Changing a minibinder against a luciferase-like domain protein

The surface this binder covers is a strand near the target's N-terminus, the loop that follows it, and a largely hydrophobic patch on and beside a helix. The target is a luciferase-like domain-containing protein from Pseudomonadota, and the binder has 93 residues. Every structure and outcome here comes from computation, with nothing measured.

Target sequence: MKVGLFVTNQQYLSTDMVSALDDQIAMVHPIRDKGWDSLFSGQHYLNEGNNQQLQIVPLLARLIPEAGEMTVGMGILLLNLHNPVYTAETVATLDVLARGNFIFGVGLGYRDVEFDAFGVPKGQRAKRFVEYLDLVKRLWTEESVTHHSETCHLDNVHMNLRPVQRPFRRSGSRPTTTALSNGQPT

Starting binder: DELKLFGFDFDGLYFEDDDVYYEFYEFNNKYFLIIIIVNSEDDDDGEVWIFAIEYDPDEKKALLLAMVHIELDENSDESDVQKIVDLLKEFYN

The binder's fourth strand pairs with the target's strand from K2 to T8, while its second helix lies against target M27, P30, I31, K34 and W36. Each design changes the reference, meaning the best binder so far. Changed residues belong to the binder, and the residues they touch belong to the target.

Q: Binder F6 grazes Q10, and L63 rests on Q10 and Y12. With F6->Q + L63->D, would the binder be predicted to hold the target more firmly?

A: No, far less firmly. No reliable pose emerges. Losing two hydrophobic side chains may harm folding or packing, but their effects cannot be separated.

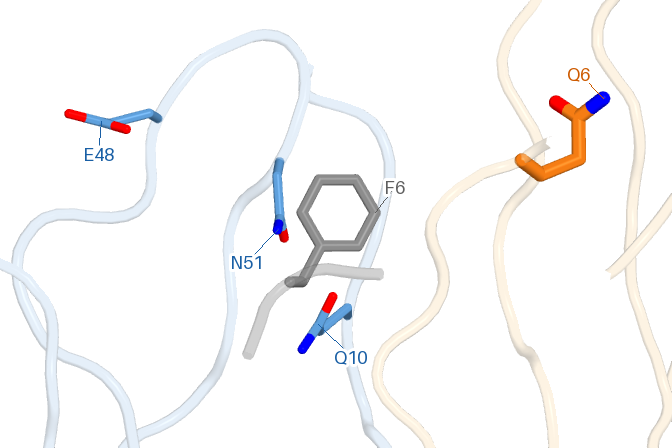
F6->Q overlaid on the reference pose near target Q10, E48 and N51, with the old side chain gray, the new orange and target residues blue. Here and below, any dashes link polar atoms that lie close in one sampled model; only those that persist from model to model count as bonds in the text.

Q: D9 has no steady target contact, and Y92 leans on M27. Can you tell me whether D9->L + Y92->H improves or worsens predicted binding?

A: It worsens it greatly, leaving the binder's placement uncertain. Histidine may suit methionine less well than tyrosine does, though either change could be responsible.

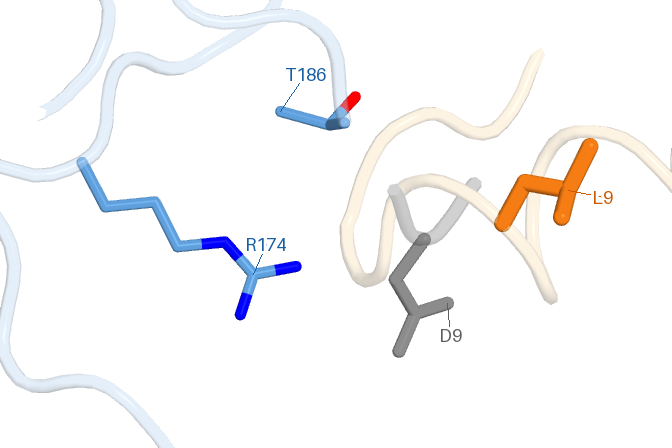
D9->L overlaid on the reference pose, with target R174 and T186.

Q: S76, in a loop, brushes M1, and helix residue F91 covers M27, P30 and I31. What consequence does S76->T + F91->L have for modelled binding?

A: It becomes stronger, and this design is the new reference. T76 settles against M1, while L91 keeps M27 and P30. The pose shifts, bringing binder L63 onto Q11 and binder I84 onto M1. Threonine's extra methyl or leucine's smaller bulk may improve the fit, but neither is tested alone.

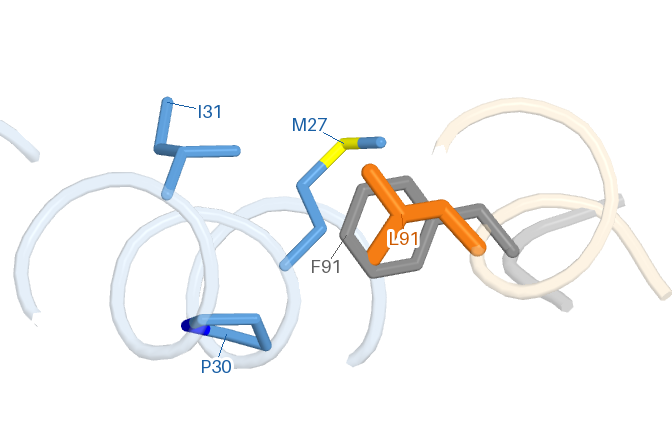
F91->L beside target M27, P30 and I31.

Q: A66, on the pairing strand, lightly touches target L5, F6, V7 and T8. Would A66->I be a predicted gain or loss for binding?

A: A large loss, with no dependable pose. A branched side chain probably needs more room than the paired strands leave.

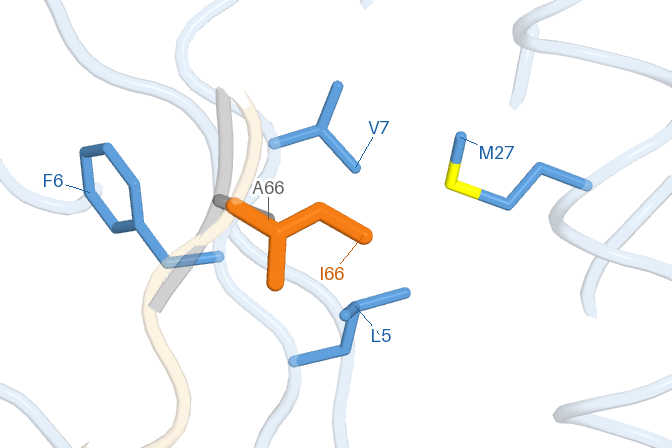
A66->I with target L5, F6, V7 and M27.

Q: The backbone of L65 hydrogen-bonds to T8, and Y92 lies on M27. Does L65->F + Y92->D reduce the predicted affinity?

A: Yes, sharply, and the complex cannot be modelled with confidence. The ring might crowd the strand, or aspartate might be a poor partner for nonpolar M27.

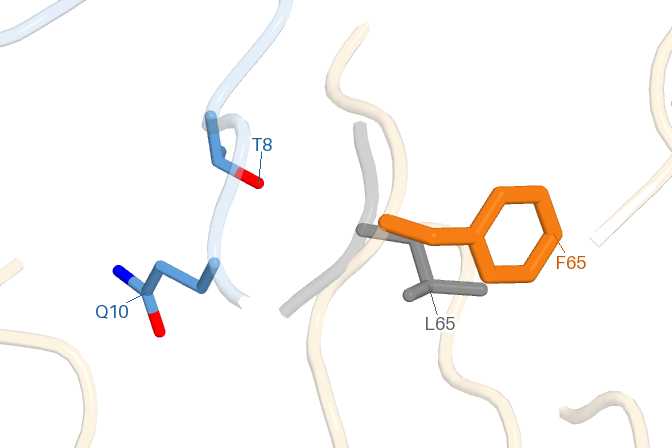
L65->F near target T8 and Q10.

Q: A66 only skims the target strand from L5 to T8. If we introduce A66->T, should we expect the binder to improve?

A: No, expect a decline. T66 hydrogen-bonds to the backbone of target F6, but the pose moves. As with isoleucine, added bulk seems to be the trouble, and the new bond does not make up for it.

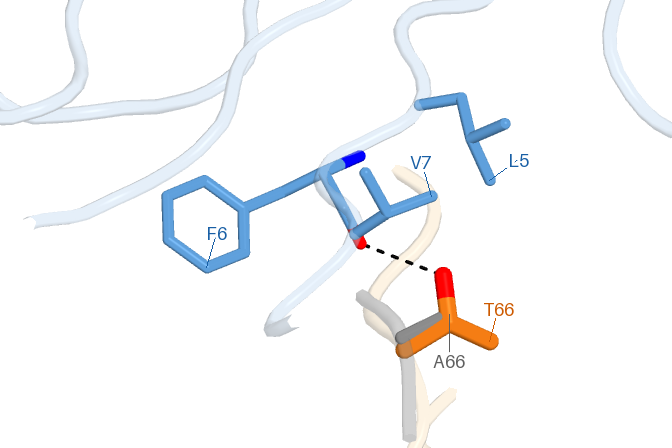
A66->T with target L5, F6 and V7.

Q: E54, on the third strand, sits against Y12. With E54->K, would the modelled binder hold on more firmly?

A: Yes, more firmly, and it becomes the reference. K54 still lies against Y12. Binder D56 gains a backbone hydrogen bond to Y12, and binder E59 now meets Y12 and hydrogen-bonds to S14. Replacing a negative charge with a positive one may steady this acidic binder loop.

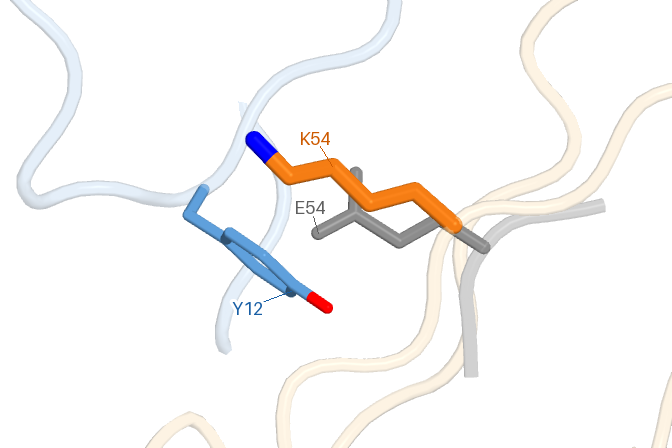
E54->K beside target Y12.

Q: K61 bonds to Y12 through its backbone and touches N50 and N51, while L63 rests on Q11 and Y12. Does K61->F + L63->N improve or worsen predicted binding?

A: It worsens it badly, and no trustworthy pose is found. The pair puts a hydrophobic ring near polar asparagines and removes a leucine from Y12, and either could be costly.

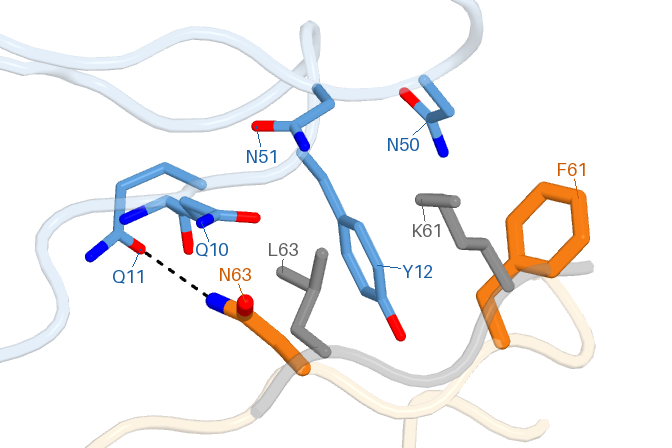
K61->F + L63->N with target Q10, Q11, Y12, N50 and N51.

Q: D56 lies against Y12 and bonds to it through the backbone, and V68 contacts W36. What does D56->W + V68->L do to computed binding?

A: It becomes much weaker, with no clear placement. Both side chains grow, so crowding is plausible at either site.

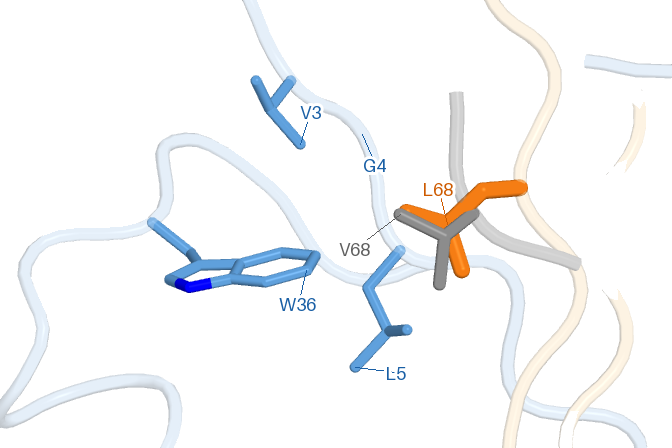
V68->L with target V3, G4, L5 and W36.

Q: A66 makes only glancing contact with the target strand. Would A66->E be a gain or a loss for predicted binding?

A: A heavy loss. E66 reaches L5, V7 and M27, while binder Y92 loses M27. Glutamate probably brings unwanted bulk and also buries a charge among nonpolar residues.

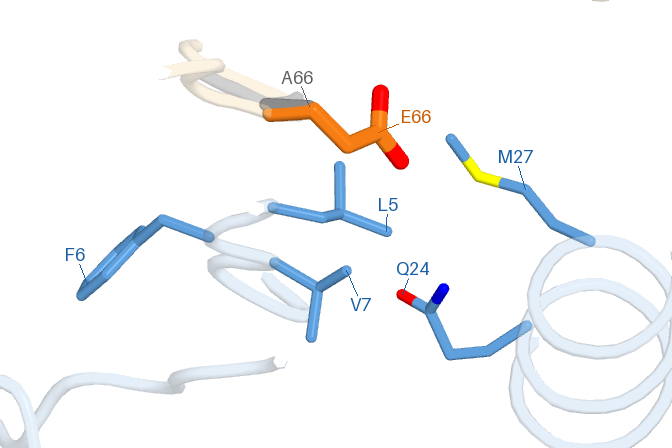
A66->E among target L5, F6, V7, Q24 and M27.

Q: D56 holds Y12 by close contact and a backbone hydrogen bond. Does D56->F alone reduce the computed affinity?

A: Yes, greatly, and the pose becomes unreliable. A ring could in principle stack on tyrosine, but the loop appears to need the short, polar aspartate.

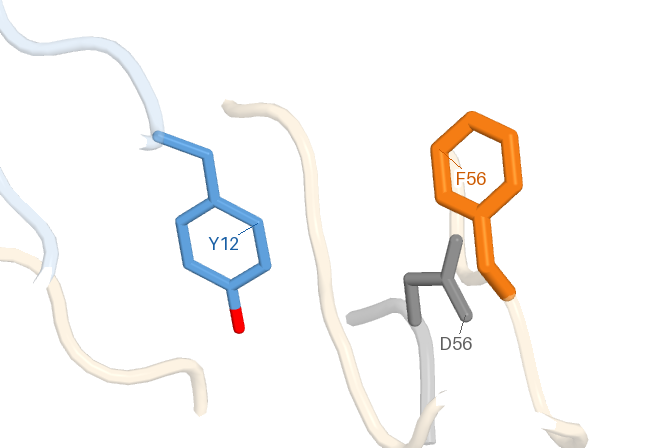
D56->F beside target Y12.

Q: Loop residue K30 has no lasting target contact, and A66 grazes L5 through T8. If we introduce K30->L + A66->I, should we expect improvement?

A: No, expect a steep decline. L30 stays out of contact and I66 presses on L5 and V7, while binder E59 loses Y12, S14 and N50. Isoleucine is the likelier cause, since it also fares poorly alone.

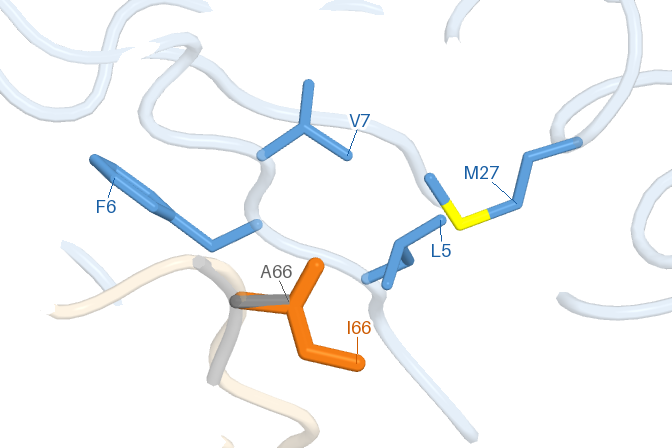
A66->I with target L5, F6, V7 and M27.

Q: D56 nestles against Y12, with a hydrogen bond from its backbone. With D56->E, would the predicted hold be firmer?

A: No, much weaker. E56 still touches Y12 but loses the hydrogen bond, and binder E59 lets go of Y12, S14 and N50. The charge is unchanged, so one extra methylene seems enough to upset the loop.

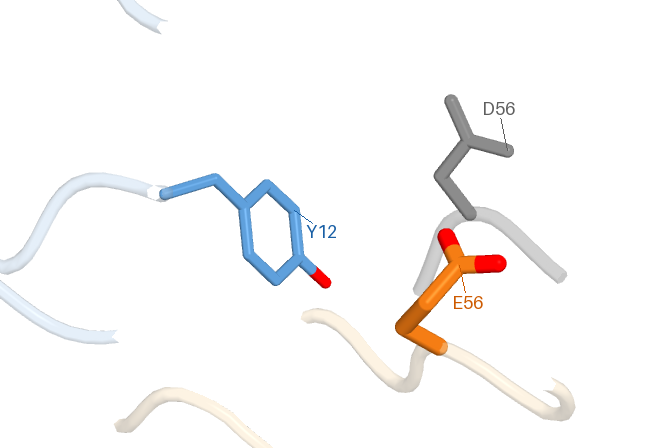
D56->E beside target Y12.

Q: K61 lies along N50 and N51, with its backbone bonded to Y12. Can you tell me whether K61->Q improves or worsens modelled binding?

A: It improves it, and this design takes over as the reference. Q61 keeps the Y12 bond and the N50 contact, gives up N51, and adds a hydrogen bond to the backbone of N50. Its amide, both a donor and an acceptor, probably suits this polar loop.

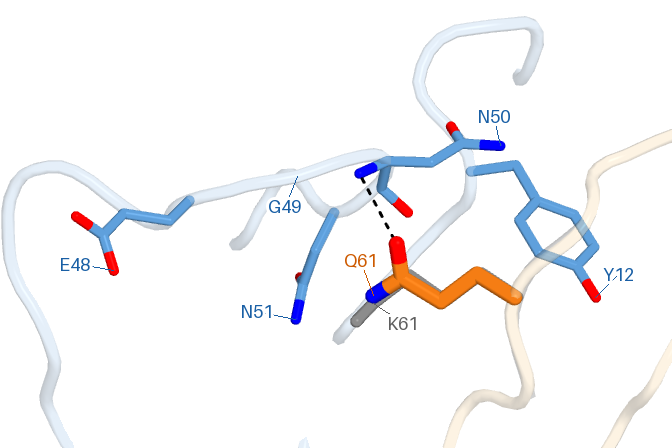
K61->Q with target Y12, E48, G49, N50 and N51.

Q: L63 now contacts Q11, Y12 and N51. What consequence does L63->I have for predicted binding?

A: It becomes weaker. I63 keeps only Y12 and the pose shifts. Binder L88 loses W36, although binder E47 gains a salt bridge with R174. Branching closer to the backbone probably fits this spot less well.

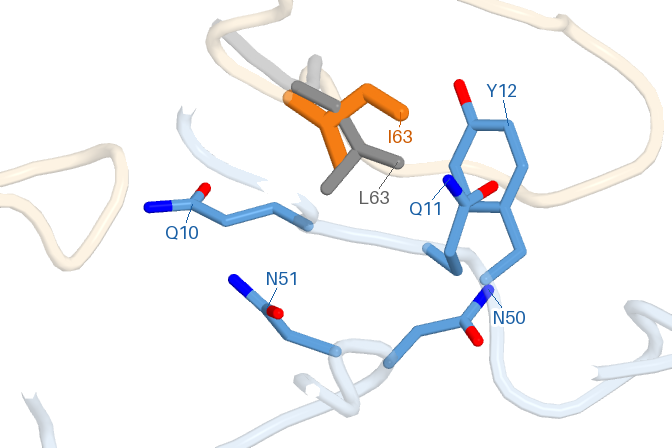
L63->I with target Q10, Q11, Y12, N50 and N51.

Q: A62 has no steady target contact, and L63 touches Q11, Y12 and N51. Would A62->P + L63->I be a predicted gain or loss?

A: Neither, and the reference stays. P62 brushes Y12, and I63 reaches Q10, Q11 and Y12. The pose shifts and binder L88 again leaves W36. Proline appears to offset the cost of isoleucine, perhaps by stiffening the loop.

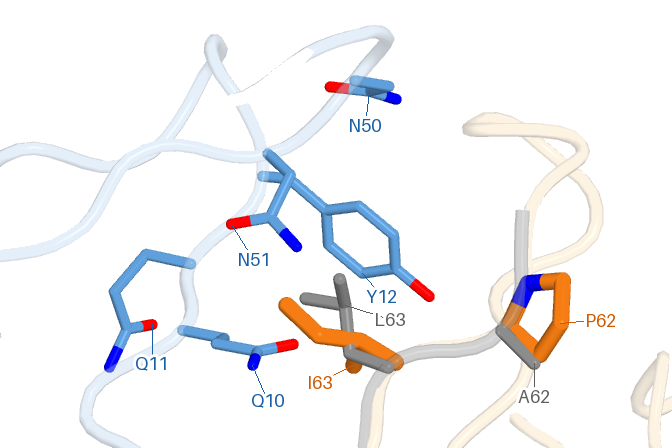
A62->P + L63->I with target Q10, Q11, Y12, N50 and N51.

Q: E71 pairs backbone to backbone with K2 and also lies against it. Does E71->Q reduce the predicted affinity?

A: No, it leaves it about the same, and the change is not kept. Q71 retains the backbone bond but loses the packing, which suggests that the pairing matters more here than the charge.

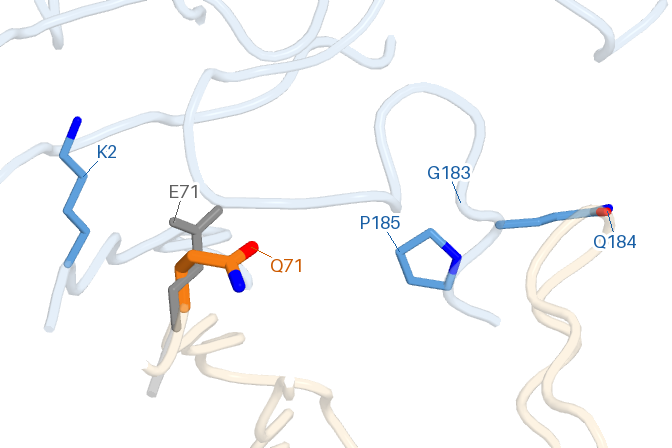
E71->Q with target K2, G183, Q184 and P185.

The best design carries E54->K + K61->Q + S76->T + F91->L. It is predicted to bind far better than the starting binder, and its interface is modelled with confidence.

Final binder: DELKLFGFDFDGLYFEDDDVYYEFYEFNNKYFLIIIIVNSEDDDDGEVWIFAIKYDPDEKQALLLAMVHIELDENTDESDVQKIVDLLKELYN

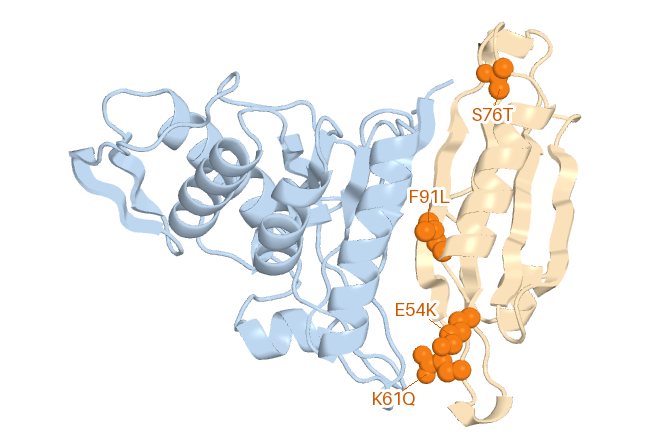
The whole final complex, with the target pale blue, the binder pale orange and the changed side chains as orange spheres.

For this target, the predictions favor a strand whose backbone, at binder L65, M67, H69 and E71, pairs with target T8, F6, G4 and K2. They favor a small alanine at 66, while 71 accepts glutamate or glutamine. Mostly hydrophobic side chains cover the target's nonpolar surface: binder I70, T76 and I84 on M1, binder V68, I84, L87 and L88 on W36, and binder L91 and Y92 on M27.

Around target Y12, S14 and N50, the predictions favor lysine at 54, aspartate at 56, glutamine at 61 and leucine at 63, with binder E59 keeping its hydrogen bonds. They argue against larger side chains at 66 and longer or aromatic ones at 56. Polar replacements at 63 and substitutions at 92 also look risky, though these appear only alongside other changes.